Mutational analysis of a minibinder against a SpoIIAA-like protein

The target was a SpoIIAA-like protein from Thalassobaculum.

Target sequence: MSPEGTAHPASVATGEVPGGRISWEVDYRRLVLIIRLCGGVTDDDLSNGVPEIWHRHPEVLDCATLVDARELTGEGKYGWRGLRDVSSAWKRFAMGRDAGTRVAIVLRDTLLTKLARAVSFDYPGSVFRIFFSVEDAEDWLGMR

Starting binder sequence: MGELFRRLFREGSAEFDAFMDAFVRSPEGRRFFDRYIDDPDFRRDPELRERASREFARHYRRYRRWARRQ

The two are predicted to dock like this:
């Protein structure tokens, strides 16, 4: 996109999953989907909400993903079902087109670390890494 | 990938999901994760994966026996 004489399109799209506990942003300049998990995220928020982002914005297949879970509290009692459902939905959505796609997960909680590590084995093409700072995750994803 | 991971992702049963939630919160589950899943070489070591699979299956069988008595 040249700045000379061409109007610059919006650089991001944003939204929320119903319930407001999950928000998302697609950064078109950096080709990253950012998913923010806040507060009492439930299994249903994950199972029903996260795949809807992909279906509404199929261009995210060309993006890396940054999951910012630093504000996730566990109060909504998310667990294995929600994470497994997301991985199953991703497989149906991506249909093998996700080879080498990077997923960075930023978290504080040791329980979520274990669940995320275990579920990562169900993503056939994606490369997962867990971080404890957003800055490190952004560096790994090439956003800076 | 071993039997552990095929079962984890193919079955999707409510009983298995409940087991996983209890297991990751238990002392036994924490030790299992520390010994196997959190080991950075786990993905590349078939013997670790096979050992983990057998140990996991024992915990799941024990859980199922307990759950059926409730």
């Amino acid at each position: 996109m040249s700045p000379e004489g061409t109007a610059h399109p919006a650089s991001v799209a944003t939204g929320e999953v119903p319930g407001g506990r999950i928000s998302w942003e697609v950064d078109y300049r950096r080709l990253v989907l950012i998913i923010r998990l806040c507060g009492g995220v439930t299994d249903d928020d994950l199972s029903n909400g996260v795949p809807e982002i992909w279906h509404r914005h199929p261009e995210v297949l060309d993006c890396a993903t940054l999951v910012d879970a630093r504000e996730l509290t566990g109060e909504g009692k998310y667990g294995w079902r929600g994470l497994r459902d997301v991985s199953s939905a991703w497989k149906r959505f991506a249909m093998g087109r996700d080879a080498g796609t990077r997923v960075a997960i930023v978290l504080r909680d040791t329980l979520l670390t274990k669940l995320a590590r275990a579920v990562s084995f169900d993503y056939p093409g994606s490369v997962f890494r867990i971080f404890f700072s957003v800055e490190d995750a952004e560096d790994w994803l090439g956003m800076r | 990938m071993g039997e552990l991971f095929r079962r984890l992702f193919r079955e999707g049963s409510a009983e298995f999901d409940a087991f996983m939630d209890a297991f990751v919160r238990s002392p036994e589950g924490r030790r299992f994760f520390d010994r196997y899943i959190d080991d950075p070489d786990f993905r590349r070591d078939p013997e670790l994966r096979e050992r983990a699979s057998r140990e996991f299956a024992r915990h799941y069988r024990r859980y199922r026996r307990w759950a059926r008595r409730q």

All structures and effects on binding were estimated by computation, and none was tested experimentally.

Candidate 1 carried Asp17→Tyr in the binder's second helix, where the aspartate had lain against target Arg81 and formed a salt bridge with target Arg84. Compared with the starting design, which served as the baseline, its predicted binding was judged worse. No reliable bound structure emerged. Tyrosine is bulky and uncharged, so the loss of an acid beside two arginines was a likely cause.

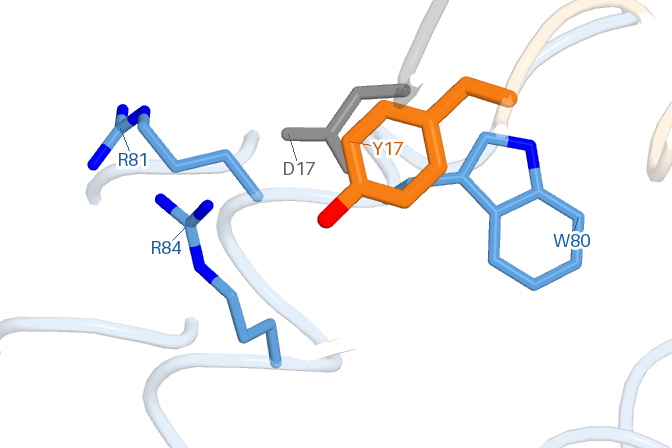
Asp17→Tyr near target Trp80, Arg81 and Arg84, with the old side chain in gray, the new one in orange and the target's residues in blue. Here and below, any dashes link polar atoms that lie close in one sampled model; the discussion ignores those that don't recur across predictions.

Candidate 2 combined Phe9→Gln in the first helix with Phe33→Tyr in the third. Phe9 had contacted target Trp80, Val119 and Asp122, and Phe33 had rested on target Lys114 and Ala118. The predicted consequence was impaired binding, and the complex could not be modeled with confidence. Both mutations put polar groups into largely nonpolar contacts, which may have been costly, but their effects could not be separated.

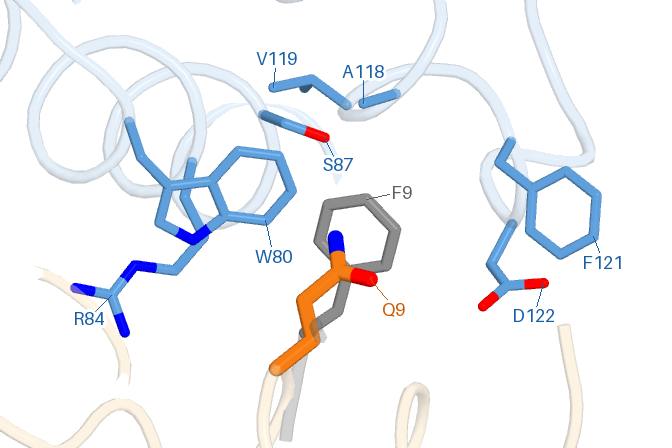
Phe9→Gln, with target residues including Trp80, Val119 and Asp122.

Candidate 3 carried Phe9→Val alone, replacing the ring that met target Trp80, Val119 and Asp122 with a small branched side chain. The mutation was predicted to help binding, and this design became the baseline. Val9 touched target Arg84 and Asp122. Binder Leu8 lost contact with Trp80, but binder Phe5 and Asp17 gained it, and binder Val24 reached target Lys114. The smaller, still nonpolar residue probably let the surrounding helices settle more favorably around Trp80.

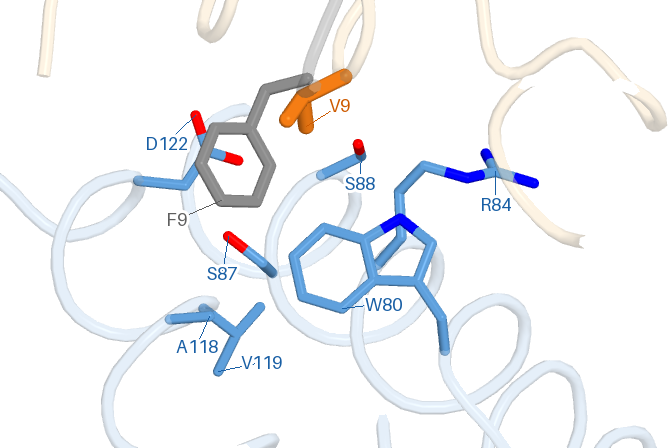
Phe9→Val, with target residues including Trp80, Arg84, Val119 and Asp122.

Candidate 4 introduced Arg25→Gln in the second helix, where the arginine had leaned on target Leu111. Predicted affinity was essentially flat, and the baseline was retained. Gln25 kept the Leu111 contact, while binder Phe5 gained target Asp122 and binder Phe33 lost target Lys114. A leucine cannot pair with a charge, so the contact presumably relied on the aliphatic stem that arginine and glutamine share.

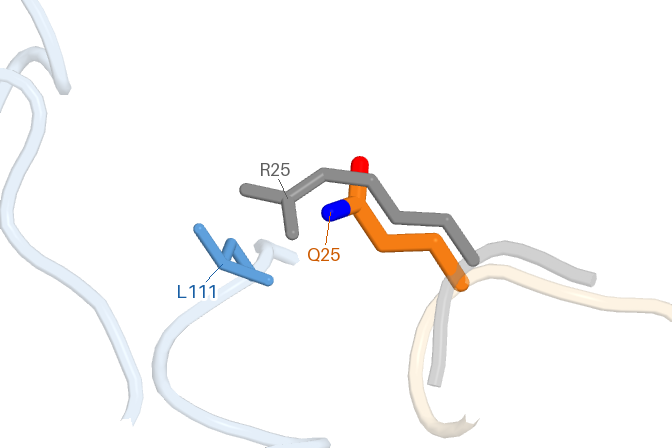
Arg25→Gln beside target Leu111.

Candidate 5 carried Phe42→Trp, enlarging a binder loop residue that sat against target Phe121. Modeled affinity stayed near that of the baseline, and the mutation was not adopted. Trp42 still met Phe121, but neighboring binder Arg43 lost both its hydrogen bond to target Ser120 and its own contact with Phe121. Elsewhere, binder Asp21 touched target Gly79 and binder Asp34 formed a salt bridge with target Lys114. These gains and losses may have canceled out.

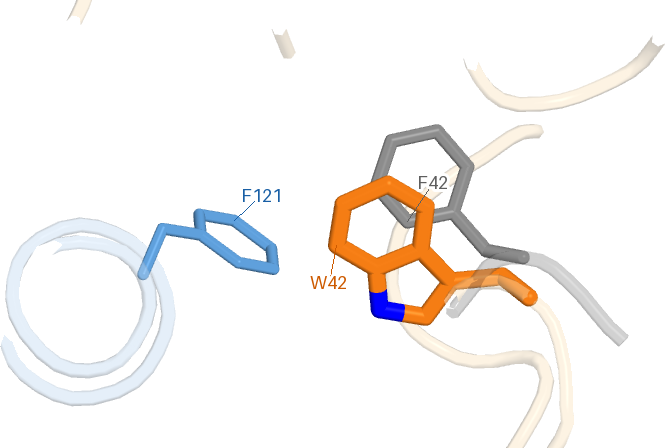
Phe42→Trp beside target Phe121.

Candidate 6 carried Val24→Leu in the second helix, where the valine had fitted against target Leu111, Lys114 and Leu115. Its predicted binding was judged far worse than the baseline's. Leu24 kept only Leu115, and binder Asp17 lost target Arg81. New contacts did not compensate: binder Val9 touched target Trp80, Asp17 hydrogen-bonded to Trp80, and binder Arg25 hydrogen-bonded to the backbone of target Tyr78. The site appeared too snug for an extra carbon, which probably shifted the helix.

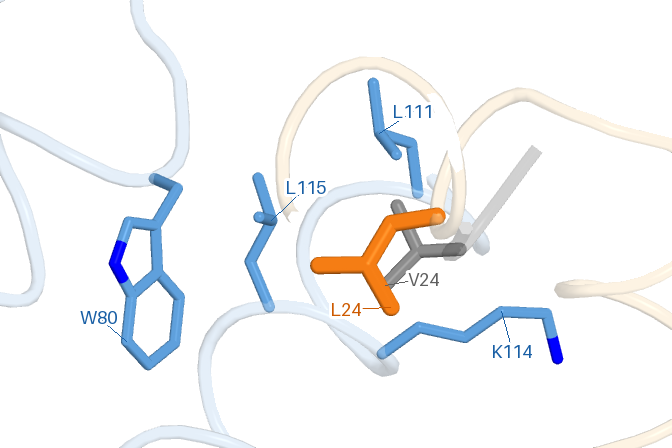
Val24→Leu, with target Trp80, Leu111, Lys114 and Leu115.

Candidate 7 reversed a charge with Asp17→Lys. In the baseline, the aspartate touched target Trp80 and Arg81 and paired with Arg84. Severe impairment of binding was predicted, and the model gave no dependable placement for the binder. Lysine could not maintain the salt bridge and would be expected to repel both arginines.

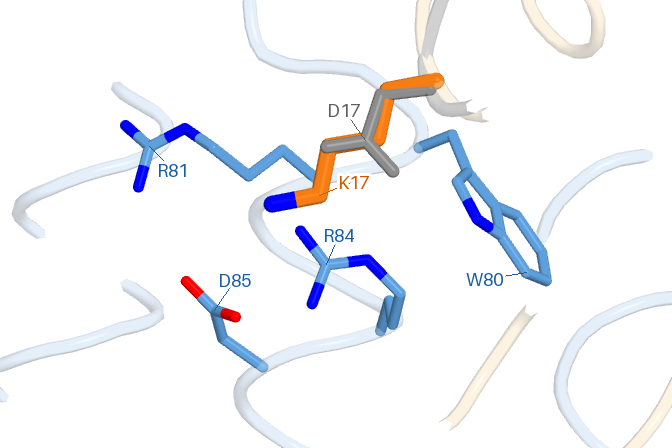
Asp17→Lys overlaid on the baseline's pose, with target Trp80, Arg81, Arg84 and Asp85.

Candidate 8 carried Met20→Trp, at a second-helix position that had packed against target Trp80. The mutation was predicted to hurt binding greatly, and the bound arrangement became uncertain. A flexible methionine can mold itself to an aromatic ring, whereas a rigid indole probably needed more room than this site offered.

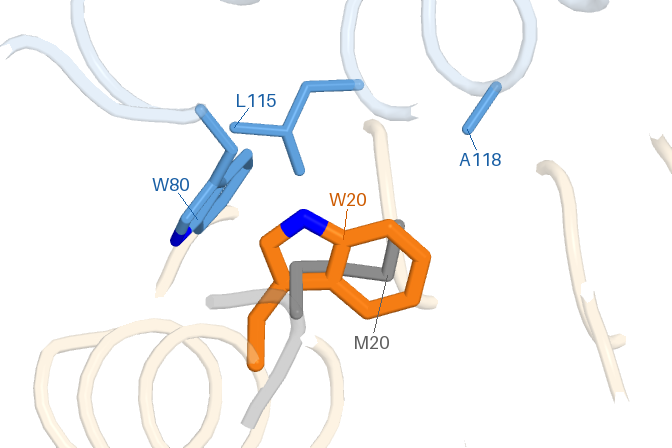
Met20→Trp, with target Trp80, Leu115 and Ala118.

Candidate 9 paired Asp21→Gly in the second helix with Arg43→Trp in a loop. Asp21 had hydrogen-bonded to the backbone of target Trp80, while Arg43 had hydrogen-bonded to target Ser120 and lain against Phe121. Predicted affinity was sharply down, and no convincing complex was obtained. Both hydrogen-bonding side chains were replaced, and glycine also tends to destabilize helices, so either mutation or both could have been responsible.

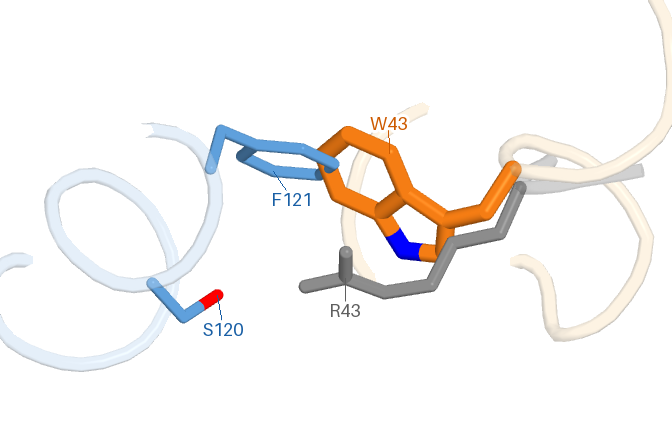
Arg43→Trp overlaid on the baseline's pose, with target Ser120 and Phe121.

Candidate 10 carried Phe42→Leu, placing an aliphatic side chain in the loop position where a ring had met target Phe121. Modeled affinity increased, and this design, which also held Val9, became the baseline. Leu42 still touched Phe121 and no other contacts changed, so the contacts did not explain the gain. Aromatic stacking was apparently unnecessary here, and leucine may simply have fitted more comfortably.

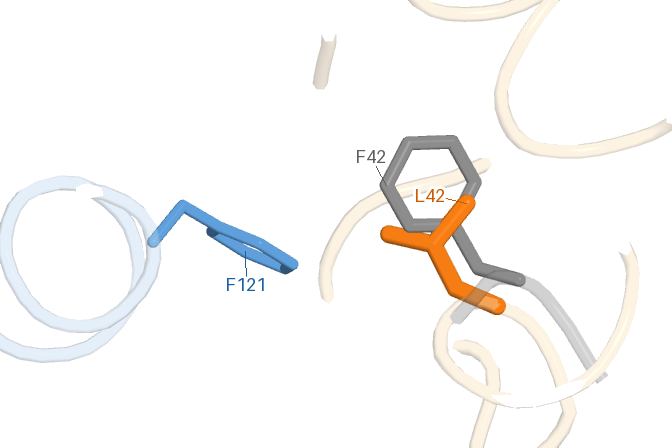
Phe42→Leu beside target Phe121.

Candidate 11 combined Met1→Leu at the binder's N-terminus with Asp39→Asn in a loop. Met1 had only grazed target Phe121, and Asp39 had made no consistent contact with the target. Predicted binding was judged better than the baseline's, and both mutations were carried forward. Neither new residue engaged the target steadily, and binder Phe5 lost its contact with Phe121. The interface therefore offered no explanation, and neither mutation could be credited individually.

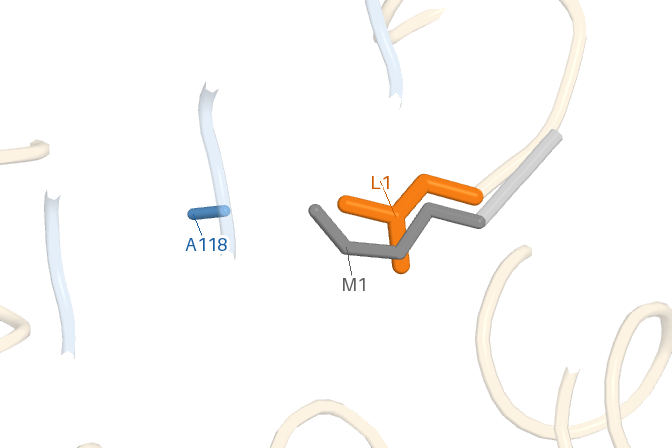
Met1→Leu, shown with target Ala118.

Candidate 12 introduced Asp17→Phe in place of the acid that touched target Trp80 and Arg81 and bridged to Arg84. Heavily impaired binding followed in the prediction, with no well-defined bound position. Aromatic rings can stack on arginine or tryptophan, but that possibility did not appear to make up for the missing charge pair.

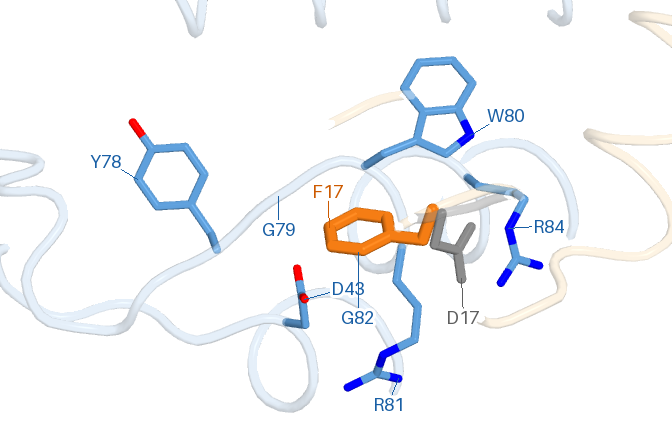
Asp17→Phe overlaid on the baseline's pose, with target residues including Trp80, Arg81 and Arg84.

Candidate 13 carried Ser13→Pro in the loop between the first two helices, where the serine had just brushed target Arg84. The mutation was predicted to hurt binding severely, and the binder could not be placed reliably. So slight a contact was unlikely to account for this. Proline restricts the backbone and may have distorted the turn leading into the second helix, which carried much of the interface.

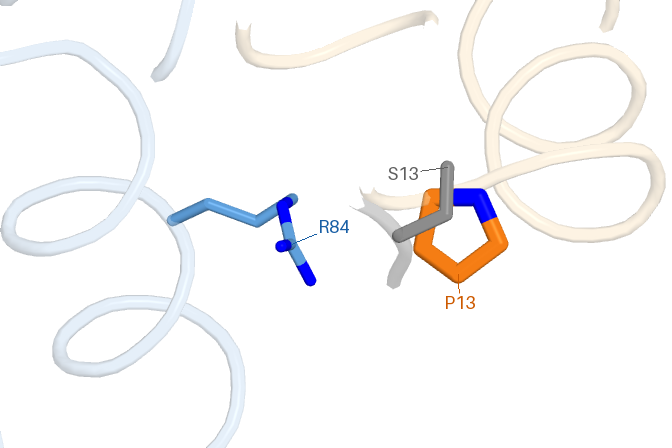
Ser13→Pro near target Arg84.

Candidate 14 applied Asp17→Tyr to the updated baseline, in which the aspartate still contacted target Trp80 and Arg81 and paired with Arg84. Predicted affinity was steeply down, again without a credible bound structure. Tyrosine, lysine and phenylalanine were all larger than aspartate and all lacked its negative charge, so the results suggested a need for a compact acid without distinguishing size from charge.

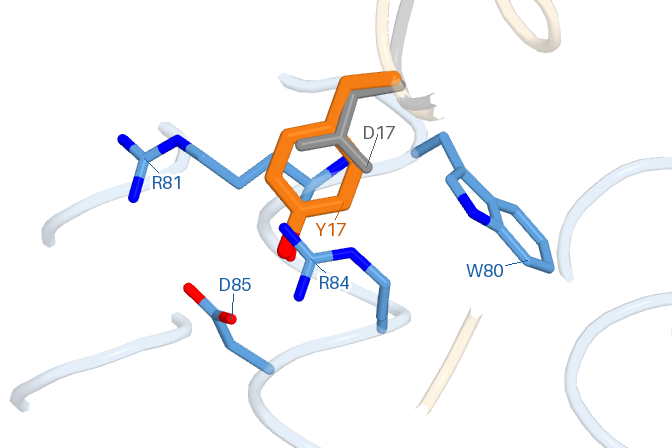
Asp17→Tyr overlaid on the baseline's pose, with target Trp80, Arg81, Arg84 and Asp85.

Candidate 15 carried Met20→Phe at the methionine that lay against target Trp80. Modeled affinity decreased greatly relative to the baseline. Phe20 kept Trp80 and reached target Ala118, but binder Phe16 lost target Trp80 and Arg84, and binder Asp17 lost Arg81. As with Val24→Leu, binder Val9 touched Trp80, and hydrogen bonds appeared from Asp17 to Trp80 and from binder Arg25 to the target Tyr78 backbone. The shared pattern suggested that added bulk displaced the second helix, consistent with the result for tryptophan at position 20.

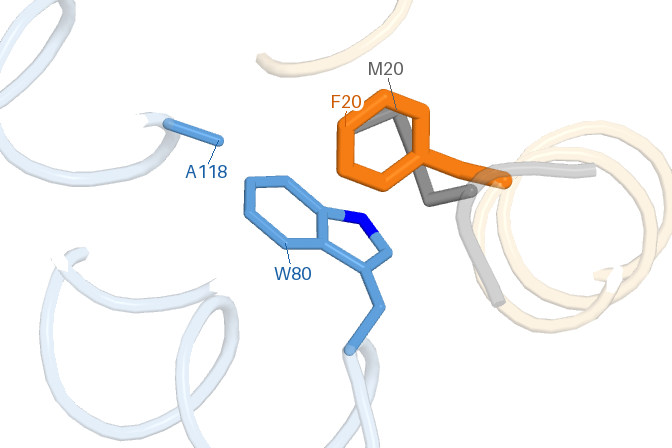
Met20→Phe, with target Trp80 and Ala118.

Candidate 16 combined Phe16→Met in the second helix with Phe33→His in the third. Phe16 had covered target Trp80 and Arg84, and Phe33 had contacted target Lys114 and Ala118. Its predicted binding was judged far worse than the baseline's, and the modeled complex was unreliable. Losing a broad, flat surface at position 16 or adding polarity at position 33 could each have loosened the packing, but neither was examined alone.

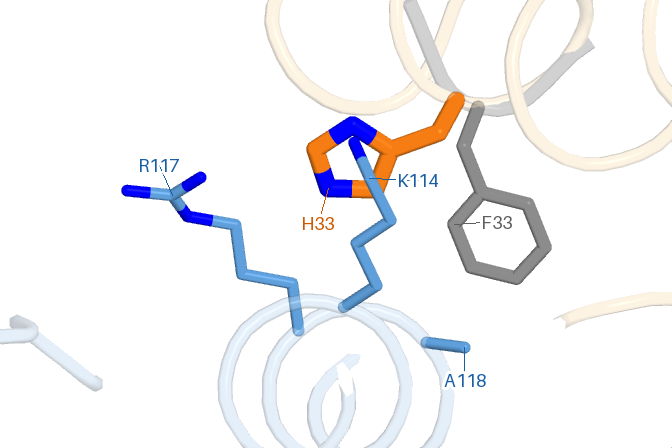
Phe33→His overlaid on the baseline's pose, with target Lys114, Arg117 and Ala118.

Candidate 17 carried Phe5→Tyr, adding a hydroxyl to a first-helix ring that rested on target Trp80. The predicted result was a large impairment of binding. Tyr5 kept Trp80 and hydrogen-bonded to the backbone of target Ala118, but binder Phe16 lost target Arg84 and binder Arg43 lost target Phe121. Accommodating the hydroxyl probably cost more in packing than the new bond returned.

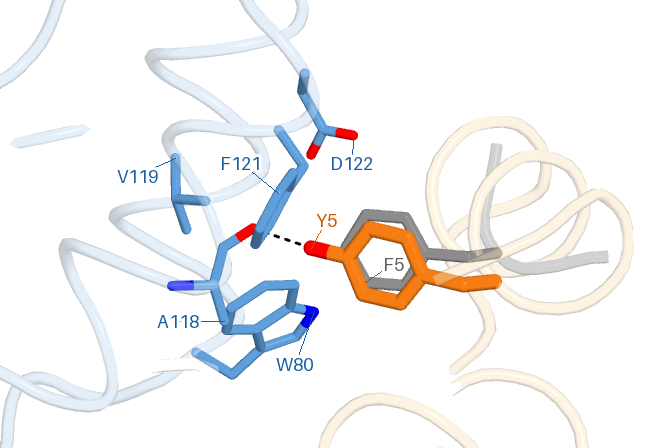
Phe5→Tyr, with target Trp80, Ala118, Val119, Phe121 and Asp122.

The best design overall was candidate 11, which differed from the start by Met1→Leu, Phe9→Val, Asp39→Asn and Phe42→Leu. It was predicted to bind far better than the starting design, and its interface was modeled with confidence.

Final binder sequence: LGELFRRLVREGSAEFDAFMDAFVRSPEGRRFFDRYIDNPDLRRDPELRERASREFARHYRRYRRWARRQ

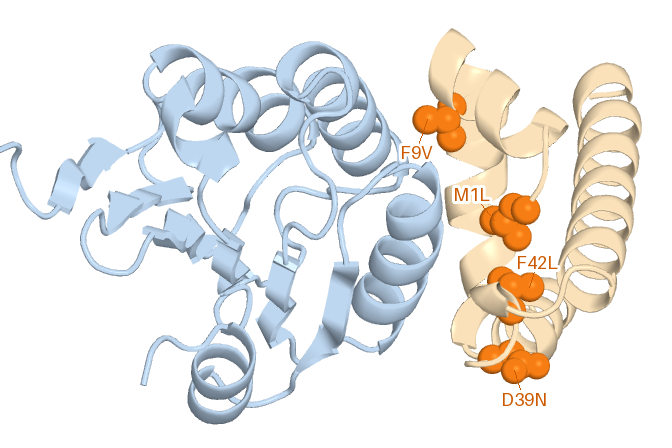
The final complex, with the target in pale blue, the binder in pale orange and the side chains that differ from the start as orange spheres.

Overall, the predictions favored close nonpolar packing around target Trp80, supplied by binder Phe5, Phe16 and Met20, with a small valine nearby at position 9. They favored a compact acid at binder position 17 to pair with target Arg84, and valine at position 24 against target Leu111, Lys114 and Leu115. At target Phe121, leucine was preferred to either aromatic residue tried at binder position 42. Binder position 25 accepted arginine or glutamine.

The remaining contacts in the best model had less direct support. Binder Asp21 hydrogen-bonded to the target Trp80 backbone, Arg43 hydrogen-bonded to target Ser120, and Phe33 covered target Lys114 and Ala118, but these residues, like Phe16, were mutated only in pairs. Binder Ile37 lay against target Arg117, Ala118 and Phe121, Asp34 formed a salt bridge with Lys114, and Asp38 paired with both Lys114 and Arg117; none of the three was varied.

The predictions disfavored aromatic or basic replacements for Asp17, aromatic rings at position 20, extra length at position 24, a hydroxyl on Phe5 and proline at position 13. New hydrogen bonds did not rescue designs whose existing packing had been disturbed, and the models favored side chains that fitted the available space over larger ones.